Target, a BrnT family toxin from Cyanophyceae: MTIFMQFREFDWDQSKRYSNIEKHRIDFAAVPPIFDGHCLIREDNRQDYQEIRMCLLGQLNGIICYVVYTIRGETCRLISARRANERERRKYQESIPQDGDC

Starting antibody Fv, numbered sequentially along each chain: VH: EVQLVQSGAEVKKPGESLKISCKGSGYTFTSYRLGWVRQMPGKGLEWMGDIAPRNSRTTYSEKFKVQVTISADKSISTAYLQWSSLKASDTAMYYCARRIGDDEGWNLFALEYWGQGTLVTVSS VL: DIVMTQTPLSLSVTPGQPASISCRSSQSLGIFNTLNSLHWYLQKPGQSPQLLIYKASNRASGVPDRFSGSGSGTDFTLKISRVEAEDVGVYYCSQYTNFRYTFGQGTKVEIK

All structures and outcomes here are computed predictions, and none has been confirmed by experiment.

## Mutant 1

Q: What does heavy G105S, in CDR-H3, do to the starting design?

A: It is predicted to be helpful, and this mutant becomes the running best. Serine, like glycine, only grazes target I41 and R42. The pose shifts, however: light N98 gains a hydrogen bond to target Q6 and contact with target I71, while heavy F109 leaves target M54. Serine may act by restricting the loop's flexibility, since its own contacts do not explain the gain.

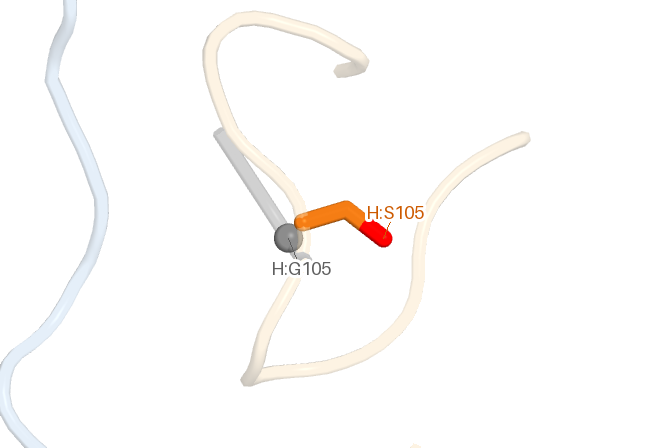
Heavy G105S, old side chain gray and new orange, with no target residue (blue in close-ups) near enough to draw. Only one of the repeated predictions is pictured each time, with dashes for its possible hydrogen bonds; the description keeps to bonds found in a majority of the models.

## Mutant 2

Q: How does heavy N107S, further along CDR-H3, fare?

A: The swap is predicted to be harmless but brings no gain, so asparagine stays. Serine gives up contact with target L40 and a hydrogen bond to the target C39 backbone. It keeps the hydrogen bonds to the target I41 backbone, which suggests that these suffice here.

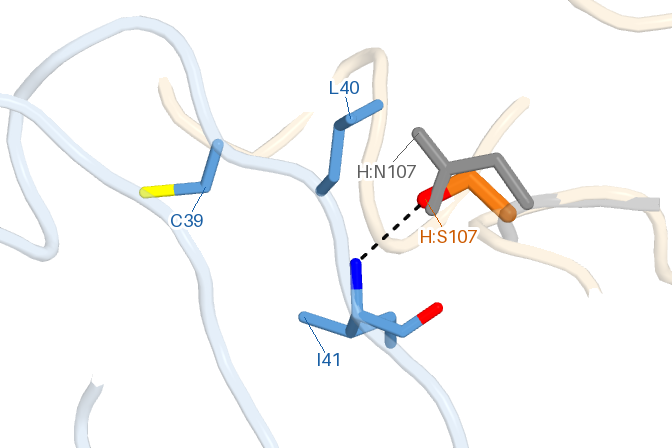
Heavy N107S beside target C39, L40 and I41.

## Mutant 3

Q: What follows from heavy R57M/D103E, in CDR-H2 and CDR-H3?

A: Predicted affinity is about the same, and neither swap is kept. Heavy R57 forms a salt bridge with target E43 and a hydrogen bond to the target Y49 backbone. Methionine loses both, but stays against target I52 and also reaches E51. Heavy E103 retains aspartate's contact with target N45 and adds a backbone hydrogen bond to it, while heavy R54 gains a salt bridge to target D48. Gains and losses may cancel.

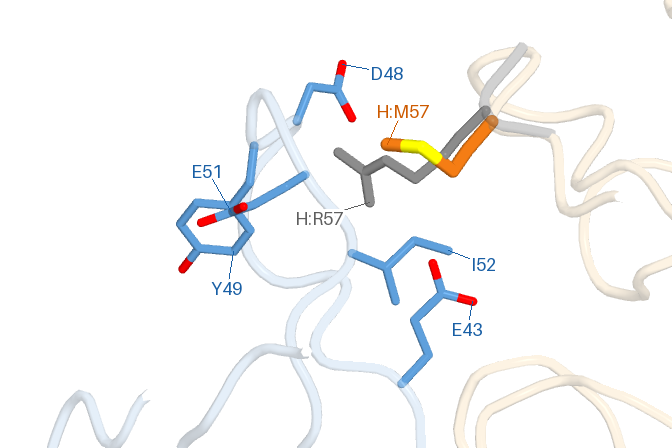
Heavy R57M with target E43, D48, Y49, E51 and I52.

## Mutant 4

Q: What happens when heavy R57S puts a small side chain at that CDR-H2 position?

A: The predicted effect is neutral, and arginine remains. Serine only brushes target Y49 and I52, without the salt bridge or hydrogen bond, while light F32 picks up target C39 and I41. As with methionine, arginine's polar contacts appear dispensable.

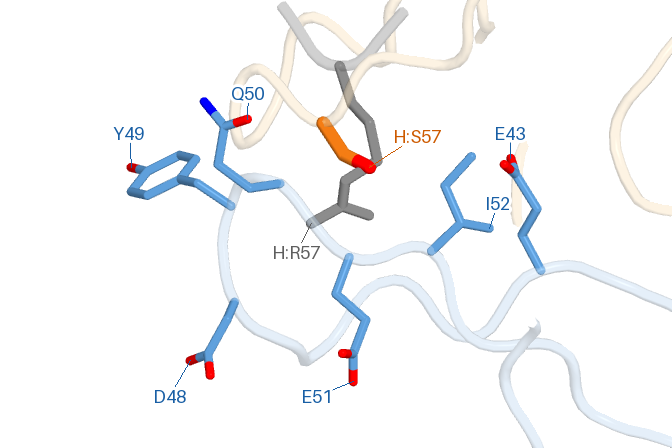
Heavy R57S near target E43 and the loop from D48 to I52.

## Mutant 5

Q: Does light T34F, in CDR-L1, change the prediction?

A: Hardly, so the running best stands. Threonine rests against target C39, whereas phenylalanine finds no lasting partner, and light N98 lets go of target Q6. These contacts seem to count for little in this pose.

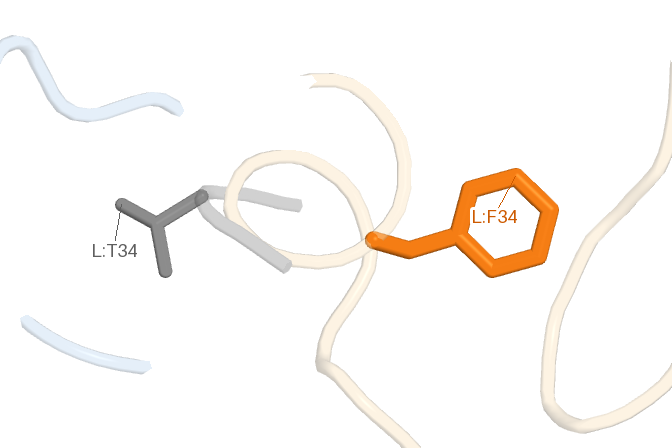
Light T34F, with the old binder overlaid on the new pose and no target residue close enough to draw.

## Mutant 6

Q: How does heavy S105H/W106Y, in CDR-H3, compare with the running best?

A: It is a far poorer predicted binder and is dropped. Histidine, like serine, only skims target I41 and R42. Tryptophan lies among target L40, I41, R42, C55, L56, L57, Y66 and K91. Tyrosine adds a hydrogen bond to target R42 but loses C55, L56 and Y66. A smaller ring underfilling this largely hydrophobic site is the likely cause, although neither swap is tested alone.

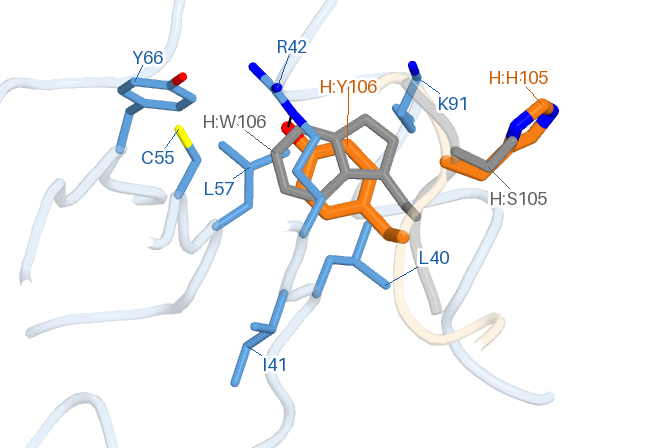
Heavy S105H/W106Y among target L40, I41, R42, C55, L57, Y66 and K91.

## Mutant 7

Q: What comes of adding a charge to CDR-L1 with light G30R?

A: Predicted affinity holds level, and the swap is not kept. Neither glycine nor arginine touches the target consistently. Elsewhere, light F32 gains target C39 and I41 while light N98 loses target Q6, possibly an even trade.

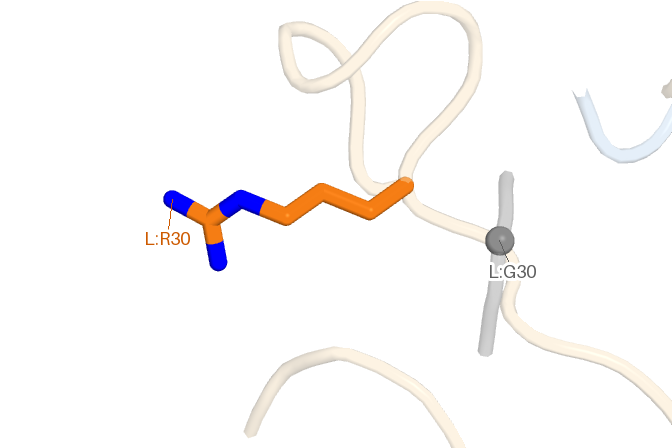
Light G30R, with the old binder overlaid on the new pose and no target residue within drawing range.

## Mutant 8

Q: And with a hydrophobic side chain there, light G30I?

A: This too is predicted to be neutral, leaving glycine in place. Isoleucine has no stable target contact either. Light F32 meets target F35, C39 and I41, and light N98 no longer lies against target Q6, with no net benefit.

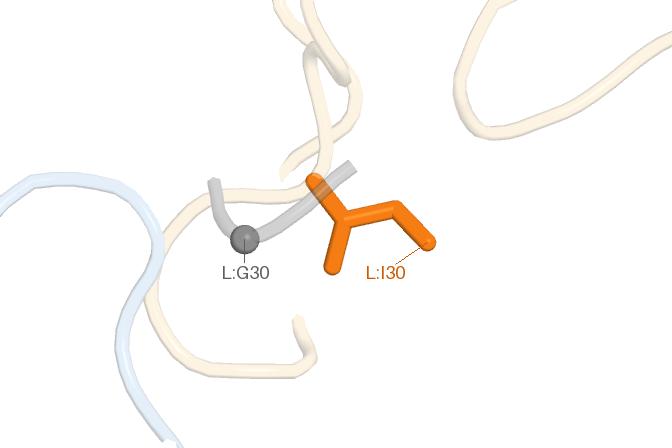
Light G30I, with the old binder superposed on the new pose and no target residue near enough to show.

## Mutant 9

Q: What is the effect of heavy T58I, in CDR-H2?

A: It is predicted to be neither helpful nor harmful, so threonine stays. Threonine only brushes target I52 and isoleucine has no regular partner, so little seems to be at stake.

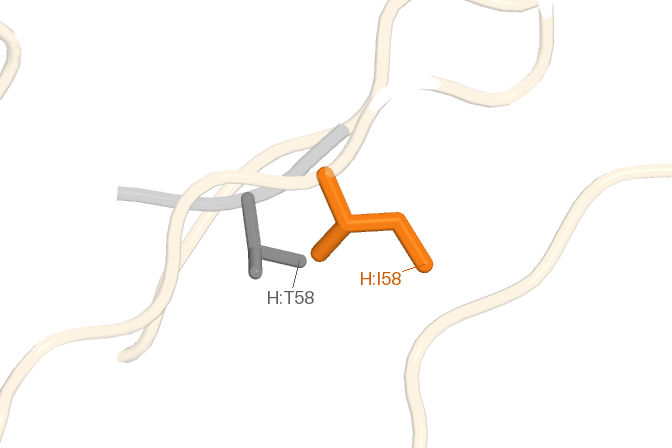
Heavy T58I, with no target residue close enough to appear.

## Mutant 10

Q: How does heavy R33K, exchanging one positive residue for another in CDR-H1, fare?

A: Predicted affinity increases, making this the running best. Lysine preserves arginine's salt bridge with target E43. The new contacts arise in neighbouring CDR-H2: heavy A52 meets target N45, heavy R54 meets target R46, and heavy N55 hydrogen-bonds to the target Q47 backbone. The smaller lysine may let CDR-H2 settle closer to this target loop.

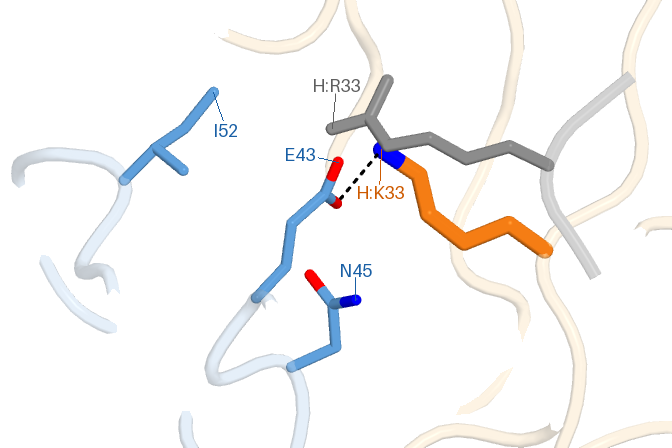
Heavy R33K with target E43, N45 and I52.

## Mutant 11

Q: What does heavy E104Y do in CDR-H3?

A: It is predicted to destabilize the complex and is discarded. Glutamate only lightly touches target R42 and R46. Tyrosine leans on target R46, the pose shifts, and heavy R57 gains a salt bridge to target D48. The added contacts do not explain the decline, but removing a negative charge near these target arginines might.

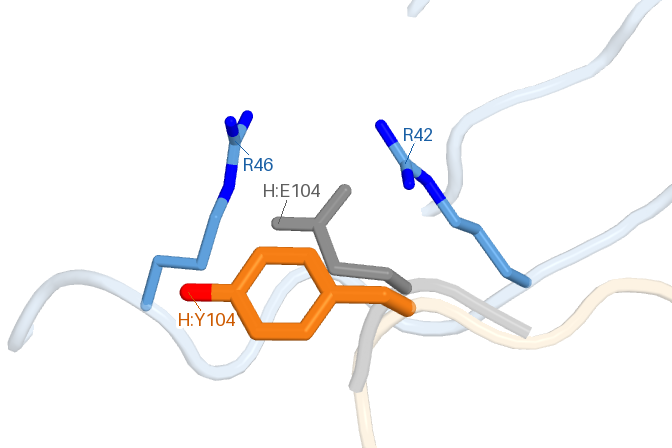
Heavy E104Y beside target R42 and R46.

## Mutant 12

Q: What happens when heavy R54T, in CDR-H2, is combined with light T34L, in CDR-L1?

A: The predicted effect is negative, so neither is carried forward. Heavy R54 lies against target R46, while its threonine replacement merely grazes target N45. Light T34 touches target H38, but leucine holds no steady contact. Heavy D103 gains target N45, apparently too little to compensate. Either swap, or both, could be responsible.

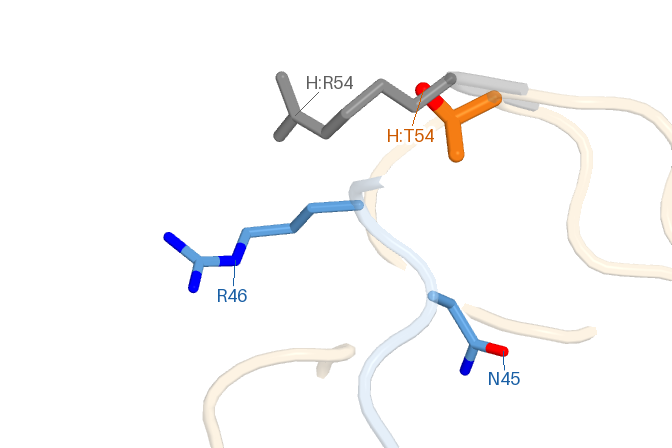
Heavy R54T with target N45 and R46.

## Mutant 13

Q: How does light G30L/L35F, both in CDR-L1, turn out?

A: It is a far better predicted binder and becomes the running best. Light position 30 stays peripheral, with glycine skimming target I3, F4 and Q6, and leucine skimming M5. At light position 35, phenylalanine contacts target I41 just as leucine does. The pose shifts, bringing light I31 and F32 against target M5 and heavy N55 against target Q47, while light N98 leaves target I71. Better hydrophobic packing on the target's N-terminal segment may explain the gain, but neither swap can be credited alone.

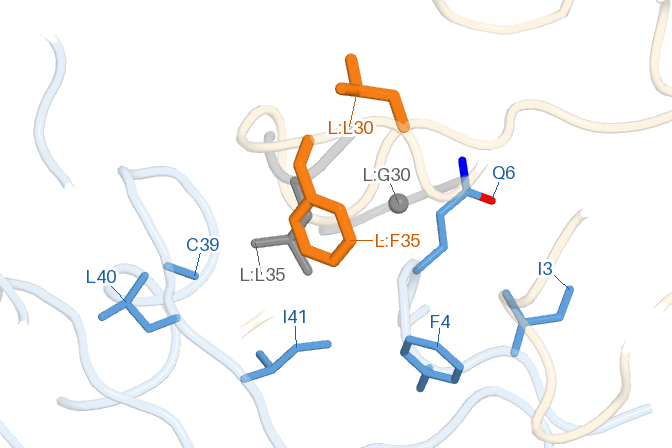
Light G30L/L35F with target I3, F4, Q6, C39, L40 and I41.

## Mutant 14

Q: What does light T34Q do in this version of CDR-L1?

A: It is predicted to be harmful, and threonine is retained. Threonine touches target H38 and hydrogen-bonds to the target C39 backbone. Glutamine keeps the H38 contact but bonds to H38 instead, and heavy N107 also loses its bond to target C39. Those backbone bonds probably matter in this pose. Threonine lacks its bond in the earlier pose, which may be why light T34F is tolerated there.

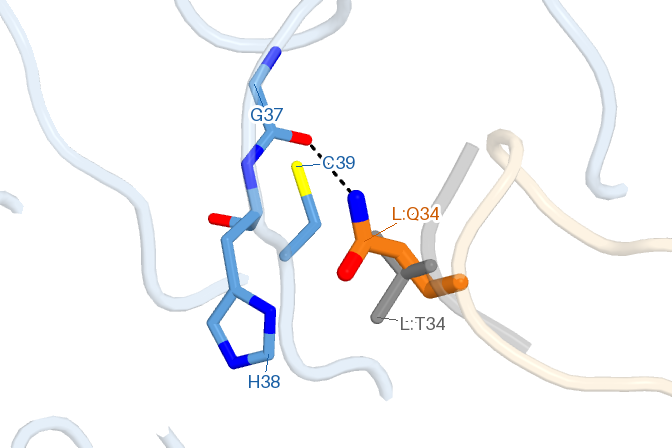
Light T34Q beside target G37, H38 and C39.

## Mutant 15

Q: What results from adding a hydroxyl to CDR-L1 with light F32Y?

A: Predicted affinity scarcely moves, so phenylalanine stays. Both rings nestle among target M5, F7, F35, C39 and I41. Tyrosine also reaches target F4 and L56, and hydrogen-bonds to target Y69 and the F4 backbone. The cost of stripping water from its hydroxyl may offset these additions.

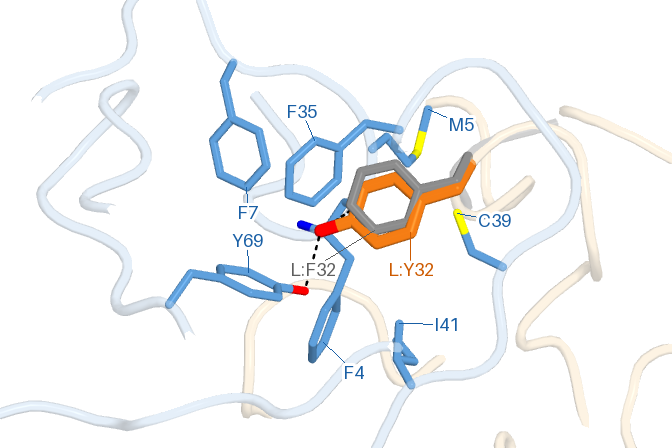
Light F32Y among target F4, M5, F7, F35, C39, I41 and Y69.

## Mutant 16

Q: How does light T97S, in CDR-L3, fare?

A: It is predicted to be harmless, without displacing the running best. The residue's backbone-to-backbone hydrogen bond moves from target F4 to I3. Light F99 likewise trades target F4 for I3, and light Y96 loses target F4. Either pairing appears to serve about equally well.

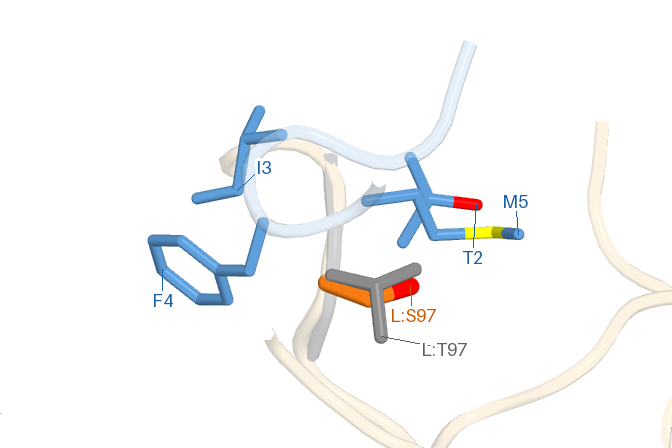
Light T97S with target T2, I3, F4 and M5.

## The overall best

Mutant 13, carrying heavy R33K/G105S and light G30L/L35F, ranks highest and is a far better predicted binder than the start.

Its sequence: VH: EVQLVQSGAEVKKPGESLKISCKGSGYTFTSYKLGWVRQMPGKGLEWMGDIAPRNSRTTYSEKFKVQVTISADKSISTAYLQWSSLKASDTAMYYCARRIGDDESWNLFALEYWGQGTLVTVSS VL: DIVMTQTPLSLSVTPGQPASISCRSSQSLLIFNTFNSLHWYLQKPGQSPQLLIYKASNRASGVPDRFSGSGSGTDFTLKISRVEAEDVGVYYCSQYTNFRYTFGQGTKVEIK

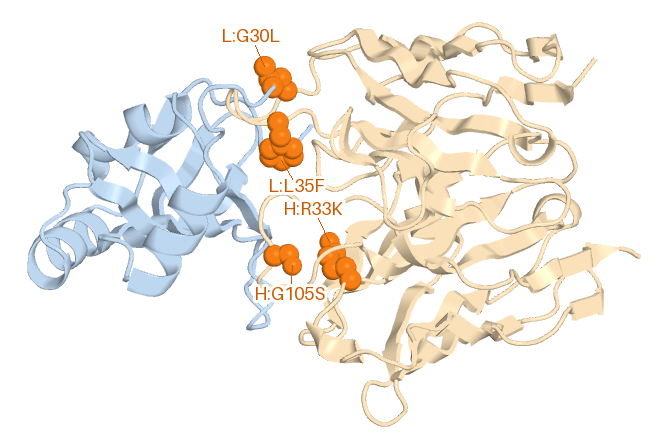
The whole final complex, target pale blue and binder pale orange, with side chains that differ from the start as orange spheres.

## What this target wants

The predictions favor large aromatic side chains around the target strand containing I41. Heavy W106 fills the site lined by target L40, C55, L56, L57 and Y66, with heavy F109 and light F35 also against target I41. Light position 32 accepts phenylalanine or tyrosine and, with light I31 and F99, covers the target's N-terminal segment.

Among polar residues, they favor lysine over arginine at heavy 33 opposite target E43, serine over glycine at heavy 105, and threonine at light 34, where it can bond to the target C39 backbone. Heavy 107 and light 97 pair with the target backbone, and both tolerate serine.

Swaps at heavy 57 and 58, or at light 30 alone, make little predicted difference, whereas light G30L/L35F is strongly favored as a pair. The predictions argue against heavy E104Y, light T34Q, heavy R54T combined with light T34L, and especially heavy S105H/W106Y.